The target is the protein component of ribonuclease P from Syntrophotalea, part of the enzyme that trims the 5′ leader from precursor tRNA. Its site is a helical surface with an adjoining loop near the C-terminus, where aromatic and aliphatic side chains lie among charged ones.

Target sequence: MKTLGFSLSRCSKIRCSDEYRRLRRNGRRRHTRNFIIYTQLRENSGPARLGLTVSRKVGRAVTRNRVKRLLREFFRLHQSFIGCGQDVSIVAKPGAANLDYWQICDELAFLFRPDIVEKSP

The binder is a nanobody, which starts as: QVQLQESGGGLVQAGGSLRLSCAASGTTVSKSVVGWYRQAPGKEREFVAAIIRTGSTYYADSVKGRFTISRDNAKNTVYLQMNSLKPEDTAVYYCAVVGRALGGPEPRLYWGQGTQVTVSS

Computed backbone of the complex, before any changes:
């Protein structure tokens, strides 16, 4: 989202949208009780990246922001377990509103395996 | 203040066994995510195994079937039983904990100082 040849609205939105669509089309999809998780290994290296979708089905803005905060905290603390080059998109189902941090950790722990990483076709 | 003390490393012949220990103080391993990582000379640190709050375990493909992670909640200690060791398992092994410090409000990532494992042919 920097000025490296792109404006904020053009570079960030178009590039993020294209990467998000590719992840959903080409990545591995997994369902858990309260989430849908898409993963894909990028061609370039770098730290793991997180995308979140927490729709109004999950609740009001305060509830949605709490779920986003907990998912970001999970990702931040476990990023080294997930591995370099990983793109991870997490879509919250309505039941995610009821989870605490540790229940989120338990449900998403499958992300700790390097073999969860999918190669981009 | 969280401290992680690894022990049990050493020199072993190929095919042999070692048991690594990670004794934790200042945090509760049964309420934490605890993992083992290793780093061979000239390589990046790689995931080996993890155990989470529920007791579920996760392994890298390279060690599955040979290594077992477990914990003893009474001793606040996590173990890595390493069987059928290969020269490729030679590395410094690190314990990692994502958990709360006793009296602390936020989970954090803590690392041990590492223990050397050397497998000779």
């Amino acid at each position: 989202m920097k000025t490296l040849g792109f404006s904020l609205s053009r570079c960030s939105k178009i590039r993020c949208s294209d990467e998000y669509r590719r992840l959903r089309r080409n990545g591995r999809r997994r369902h858990t009780r309260n989430f849908i998780i898409y993963t894909q290994l990028r061609e370039n290296s770098g730290p793991a990246r997180l995308g979140l979708t927490v729709s109004r089905k999950v609740g009001r803005a305060v509830t949605r922001n709490r779920v986003k905060r907990l998912l970001r905290e999970f990702f931040r603390l476990h990023q080294s377990f997930i591995g370099c080059g990983q793109d991870v998109s997490i879509v919250a189902k309505p039941g995610a509103a009821n989870l605490d941090y540790w229940q989120i950790c338990d449900e998403l722990a499958f992300l700790f395996r390097p073999d969860i990483v999918e190669k981009s076709p | 203040q969280v401290q992680l003390q690894e022990s049990g490393g050493g020199l072993v012949q190929a095919g042999g066994s070692l048991r690594l220990s990670c004794a934790a103080s200042g945090t509760t391993v049964s309420k934490s995510v605890v993992g083992w990582y290793r780093q061979a000379p000239g390589k990046e640190r790689e995931f080996v195994a993890a155990i989470i709050r529920t007791g579920s375990t996760y392994y890298a493909d390279s060690v599955k079937g040979r290594f077992t992670i477990s914990r003893d909640n009474a001793k606040n200690t996590v173990y890595l039983q390493m069987n059928s060791l290969k020269p490729e398992d030679t590395a410094v092994y690190y314990c990692a904990v994502v958990g709360r410090a006793l009296g602390g409000p936020e989970p954090r990532l803590y690392w041990g100082q590492g223990t050397q494992v050397t497998v000779s042919s």

Every structure and binding effect described here is computed, not measured. Residues are numbered sequentially along each chain, without an antibody numbering scheme.

In the starting model, binder Val33, Tyr37, Ala96 and Val98 surround target Phe81, while binder Pro107 lies against target Leu77, Tyr101 and Trp102. CDR2 reaches target Asp106, Ala109 and their neighbours. Each round mutates the parent sequence, meaning the best design so far, and is judged against it.

Round 1 combines Arg53Asn and Arg108Asp, and the modelled interface deteriorates sharply. In the parent, Arg53 of CDR2 rests against target Trp102 and forms a salt bridge with Asp106, while Arg108 of CDR3 only grazes target Leu77. The variant cannot be placed reliably. Short, neutral asparagine cannot keep the salt bridge, a plausible cost, though the effects of the two mutations are not separated.

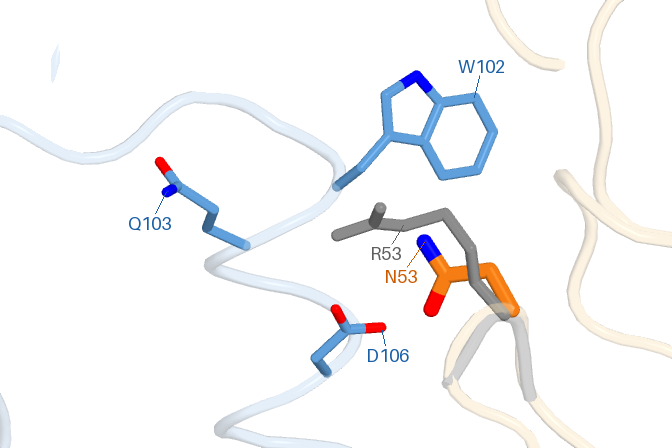
Arg53Asn is overlaid on the parent's pose, with the old side chain gray, the new one orange and target Trp102, Gln103 and Asp106 blue. Only one of the repeated predictions is pictured each time, with dashes for its possible hydrogen bonds; some don't hold up in repeat predictions, and the text doesn't count them.

Round 2 tests Leu109Tyr, which is predicted to weaken binding greatly. This CDR3 leucine makes only marginal contact with target Leu77. Tyrosine brings a larger ring and a hydroxyl, but the variant has no dependable binding geometry, so the contacts do not explain the loss.

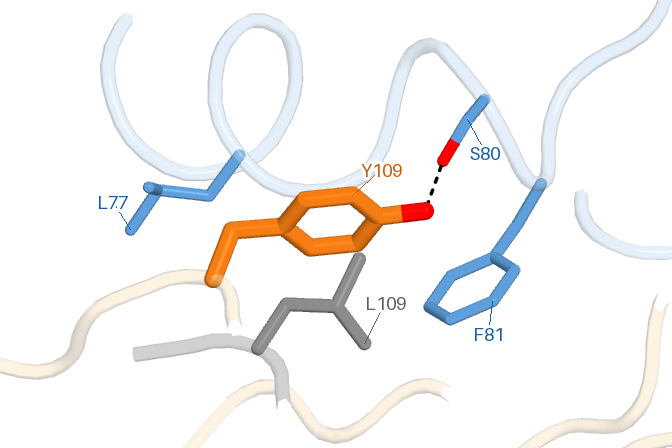
Leu109Tyr is shown beside target Leu77, Ser80 and Phe81.

In round 3, Arg108Ser leaves predicted binding about the same. Serine skims target Leu77 just as arginine does, suggesting that the long cationic side chain is dispensable. Elsewhere, target Arg113 loses its backbone-mediated hydrogen bond with binder Tyr59 and its salt bridge with binder Asp61, at no evident net cost. The mutation is not kept.

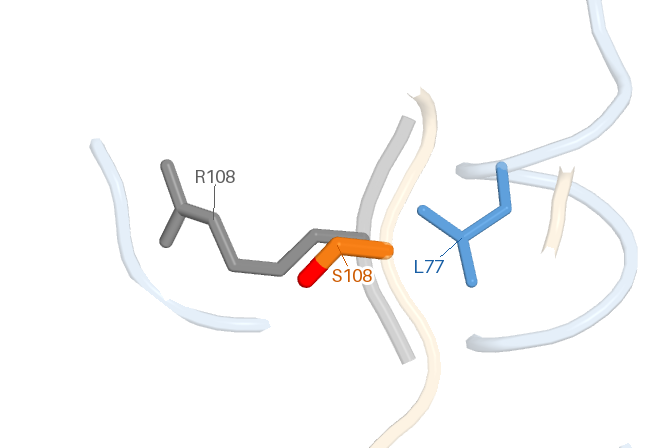
Arg108Ser is shown with target Leu77.

With Thr54His and Tyr58Val in round 4, the modelled interface deteriorates severely. Both positions belong to CDR2: Thr54 contacts target Asp106, and Tyr58 spreads across target Ala109, Phe110 and Arg113. No trustworthy pose emerges for the variant. Histidine may crowd the threonine's space, valine may fall short of the surface the ring covers, or both.

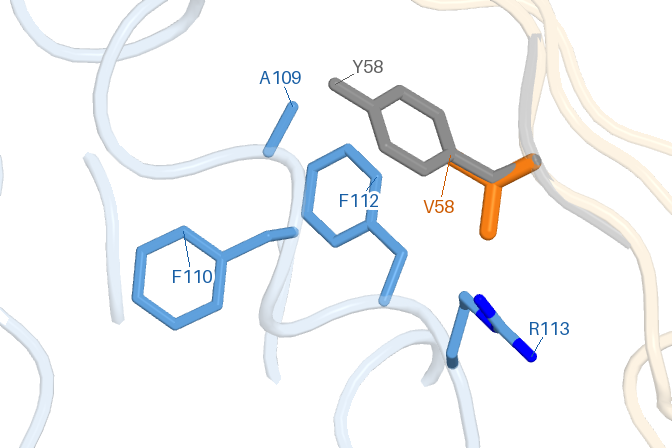
Tyr58Val is overlaid on the parent's pose near target Ala109, Phe110, Phe112 and Arg113.

Round 5 pairs Ser32Lys with Arg108Phe and is predicted to weaken binding by a wide margin. Ser32 in CDR1 just brushes target Trp102, and Arg108 is similarly peripheral at target Leu77. The new side chains cannot be located with confidence, and such faint original contacts do not account for the result.

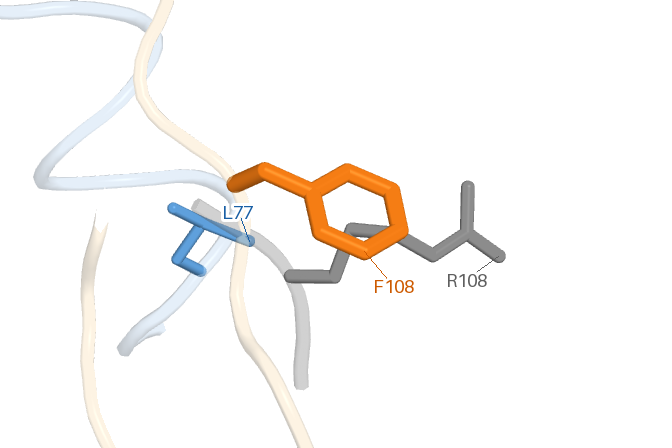
Arg108Phe appears next to target Leu77.

Round 6 makes Tyr58Thr, and the modelled interface deteriorates heavily. The ring that covers target Ala109, Phe110 and Arg113 is gone, and the variant's placement is uncertain. Read alongside round 4, this single mutation suggests that a small, β-branched residue is a poor substitute for a flat ring here.

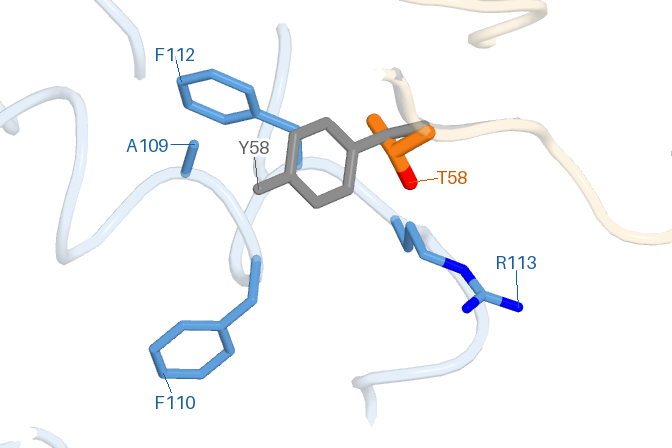
Tyr58Thr is laid onto the parent's pose beside target Ala109, Phe110, Phe112 and Arg113.

Val98Leu and Arg100Asn, in round 7, are together predicted to weaken binding substantially. Within the parent's CDR3, Val98 nestles among target Leu77, His78 and Phe81, and Arg100 leans on target Trp102. The variant gives no reliable complex. Leucine could be too long for the valine's niche and asparagine too short to reach the indole, but neither is tested alone.

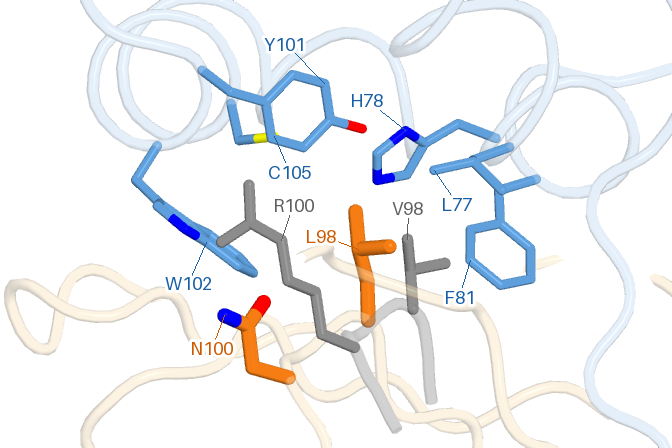
Val98Leu and Arg100Asn are shown among target Leu77, His78, Phe81, Tyr101 and Trp102.

Round 8 introduces Gly99Asp and Pro107Ile; the modelled interface deteriorates markedly. Gly99 scarcely reaches target Trp102, whereas Pro107 fits against target Leu77, Tyr101 and Trp102. The new contacts are unknown because the pose is uncertain. Glycine and proline both have unusual backbone preferences, so replacing them may reshape CDR3.

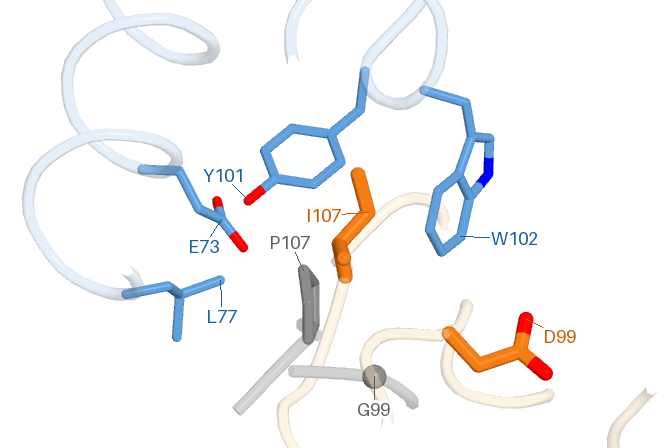
Pro107Ile and Gly99Asp are drawn with target Glu73, Leu77, Tyr101 and Trp102.

Round 9 tests Val33Thr, and the modelled interface improves. Valine at this CDR1 position contacts target His78, Phe81 and Phe112. Threonine, nearly the same shape, keeps those contacts and adds a hydrogen bond to His78. The likely benefit is a polar partner for the imidazole with no sacrifice of fit. Elsewhere, binder Ala50 now meets target Phe81 and binder Arg53 settles against target Asp106, while binder Arg100 leaves target Trp102. Val33Thr enters the parent sequence.

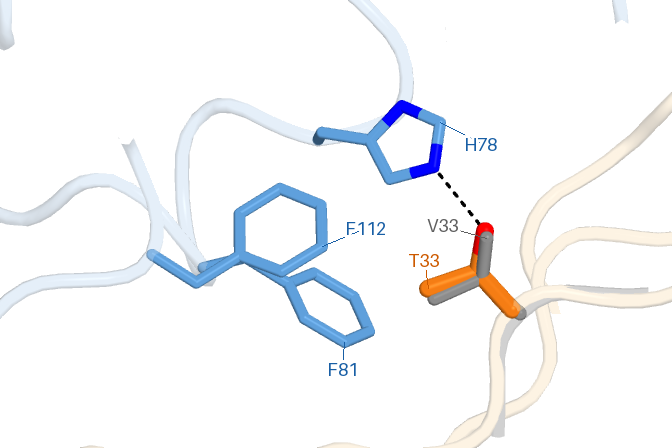
Val33Thr is shown with target His78, Phe81 and Phe112.

In round 10, Ser32Tyr with Val98Thr is predicted to weaken binding drastically. The parent's Ser32 lies at the fringe of target Trp102, and its Val98 sits against target Leu77, His78 and Phe81. The variant has no credible pose. A hydroxyl at position 98 may lack the partner it finds at position 33, although the bulky tyrosine could equally be responsible.

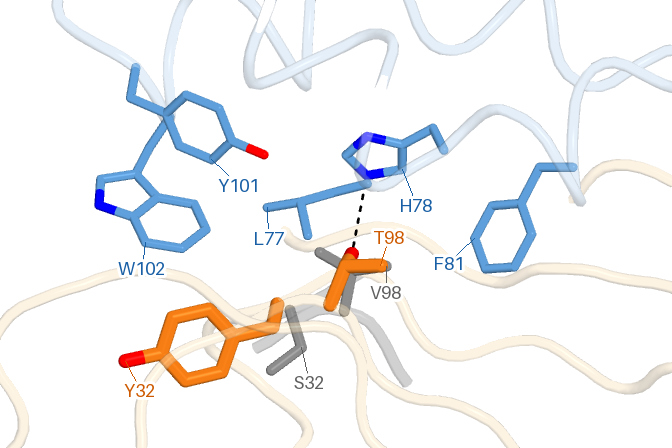
Val98Thr and Ser32Tyr appear beside target Leu77, His78, Phe81, Tyr101 and Trp102.

Ser32Pro is the mutation in round 11, and the modelled interface deteriorates. Both residues only brush target Trp102, so the contacts offer no explanation. Proline may constrain the CDR1 backbone unfavourably next to Thr33.

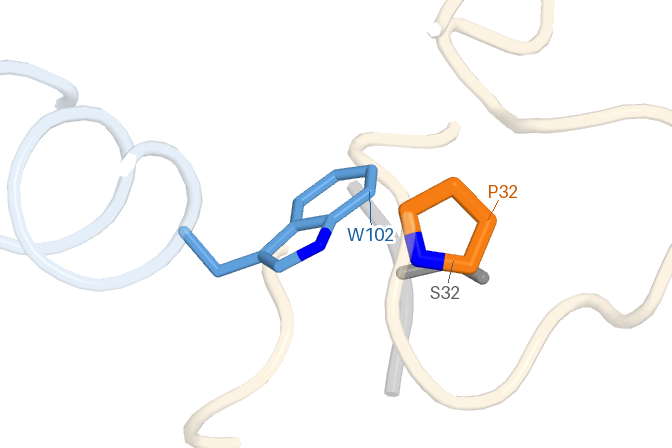
Ser32Pro is drawn near target Trp102.

Round 12 combines Val34Thr and Leu109Tyr, with essentially no change in predicted binding. Position 34 in CDR1 stays at the margin of target Phe81. Where Leu109 grazes target Leu77, Ser80 and Phe81, Tyr109 lies against Leu77 and Ser80 and hydrogen-bonds to the serine. Binder Lys64 gains contact with target Arg113, and binder Trp111 with target Lys2 and Thr3. However, binder Tyr37 loses its hydrogen bond to the Ser80 backbone and binder Val98 parts from Phe81, so gains and losses may cancel. The contrast with round 2 suggests that the effect of Tyr109 depends on its background, which here includes Thr33 and Thr34. Neither mutation is kept.

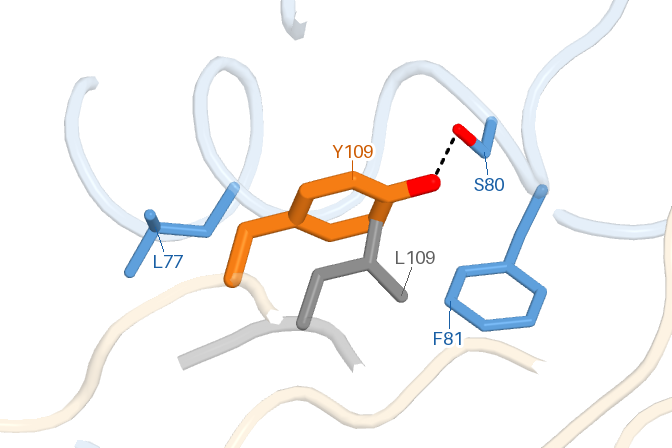
Leu109Tyr is drawn with target Leu77, Ser80 and Phe81.

Round 13 makes Thr33Val and Arg108Glu, which are predicted to weaken binding greatly. The restored valine loses the hydrogen bond to target His78 and the close fit against His78 and Phe81, retaining only Phe112. Glu108 replaces a glancing contact at target Leu77 with a negative charge near target Glu73. The bond from binder Tyr37 to target Ser80 also disappears, as do the close contacts of binder Val98 with Phe81 and binder Arg53 with Asp106, though binder Arg100 returns to Trp102. Lost hydrogen bonding and charge repulsion may both contribute.

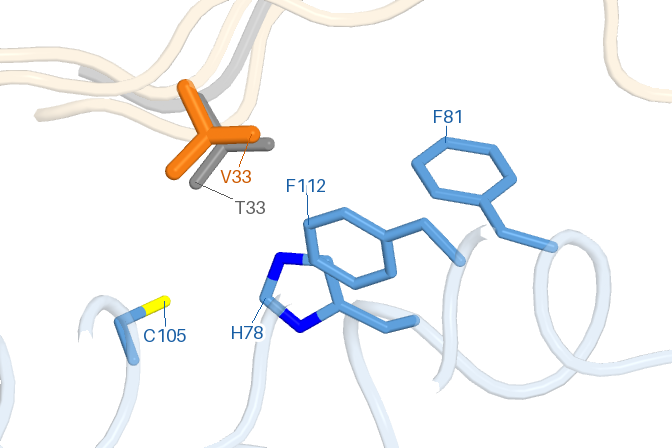
Thr33Val is shown among target His78, Phe81, Cys105 and Phe112.

Under Ala50Val and Arg108Gly in round 14, the modelled interface deteriorates. Ala50 of CDR2 touches target Phe81, and valine reaches Phe112 as well; position 108 remains barely in range of target Leu77. Meanwhile, binder Thr33, Val98 and Arg53 lose their snug contacts with target Phe112, Phe81 and Asp106 respectively, and binder Asp61 approaches the like-charged target Glu118. The branched valine may displace its neighbours, or glycine may loosen CDR3.

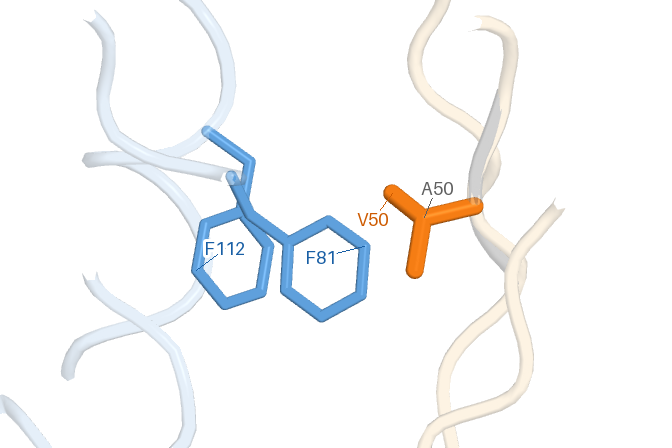
Ala50Val is shown beside target Phe81 and Phe112, with the parent overlaid on the variant's pose.

Round 15 pairs Ala50Pro with Tyr58His and is predicted to strengthen binding. Proline extends the alanine's contact with target Phe81 to include Phe112. Tyr58, which in this parent covers target Ala109, Phe110 and Phe112, gives way to a histidine resting on target Pro114, where binder Phe47 joins it. Binder Tyr37 and Arg53 give up close side-chain fit against Phe81 and Asp106 but keep their polar bonds. Unlike Val50 in round 14, Pro50 reaches both phenylalanines while Thr33 and Val98 hold their contacts, suggesting that its compact ring fits better. Both mutations join the parent sequence.

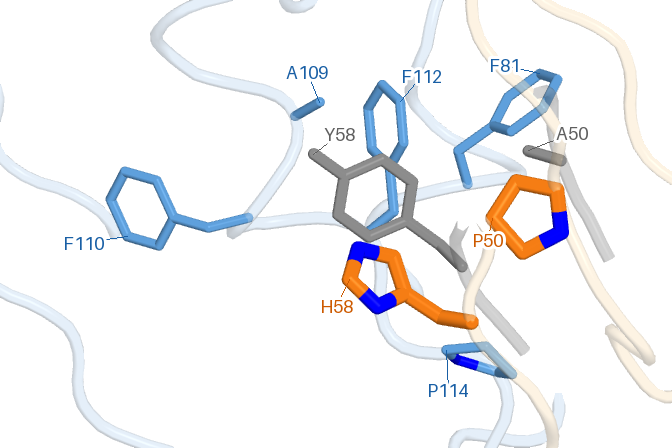
Tyr58His and Ala50Pro are drawn with target Phe81, Ala109, Phe110, Phe112 and Pro114.

In round 16, Pro50Ala makes the modelled interface deteriorate steeply. Alanine keeps target Phe81 but no longer reaches Phe112. Binder Tyr37 regains contact with Phe81 and binder His58 picks up target Ala109 and Phe112, without making up the loss. This isolates Pro50 as important when His58 is present, probably through its fit against both aromatic rings and perhaps through backbone rigidity. Nothing shows that His58 helps alone. Pro50 stays.

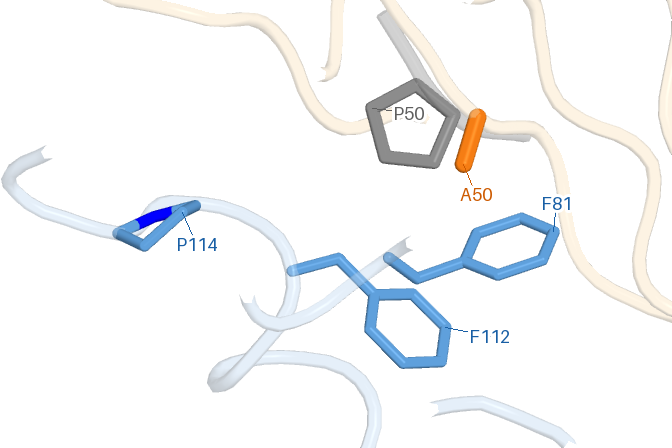
Pro50Ala appears with target Phe81, Phe112 and Pro114.

The best design overall comes from round 15 and carries Val33Thr, Ala50Pro and Tyr58His. It is predicted to bind far better than the starting nanobody, with moderate confidence in the modelled interface.

Final sequence: QVQLQESGGGLVQAGGSLRLSCAASGTTVSKSTVGWYRQAPGKEREFVAPIIRTGSTHYADSVKGRFTISRDNAKNTVYLQMNSLKPEDTAVYYCAVVGRALGGPEPRLYWGQGTQVTVSS

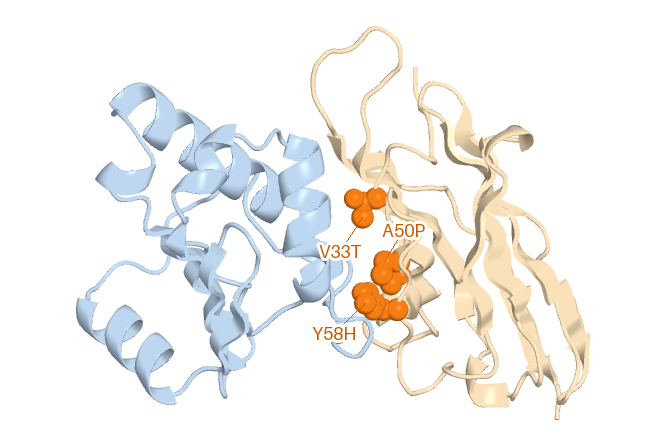
The whole final complex is shown with the target pale blue, the binder pale orange and the side chains changed by Val33Thr, Ala50Pro and Tyr58His as orange spheres.

The predictions favor compact side chains fitted around target His78, Phe81 and Phe112. The clearest preferences are threonine at binder position 33, which touches all three and hydrogen-bonds to the histidine, and proline at 50, which spans the phenylalanines in a design that also has His58. Position 58 appears to need a flat ring, either tyrosine or, alongside Pro50, histidine facing target Pro114. The binder's framework supports this core, with Tyr37 bonding to the backbone of target Ser80 and Phe81, and Phe47 lying against Phe81 and the loop from Phe112 to Pro114.

The models also favor keeping the small hydrophobic Val98 by target Leu77 and Phe81, Pro107 against target Tyr101 and Trp102, and the positive Arg53 opposite target Asp106, although these binder positions are only mutated in pairs. They argue against small β-branched residues at 58, proline at 32 and a return to alanine at 50. More tentatively, they disfavor bulky residues at 32, valine at 50 and an acid at 108 near target Glu73. Extra contacts bring no predicted gain in the variants where the fit around target Phe81 loosens at binder Val98.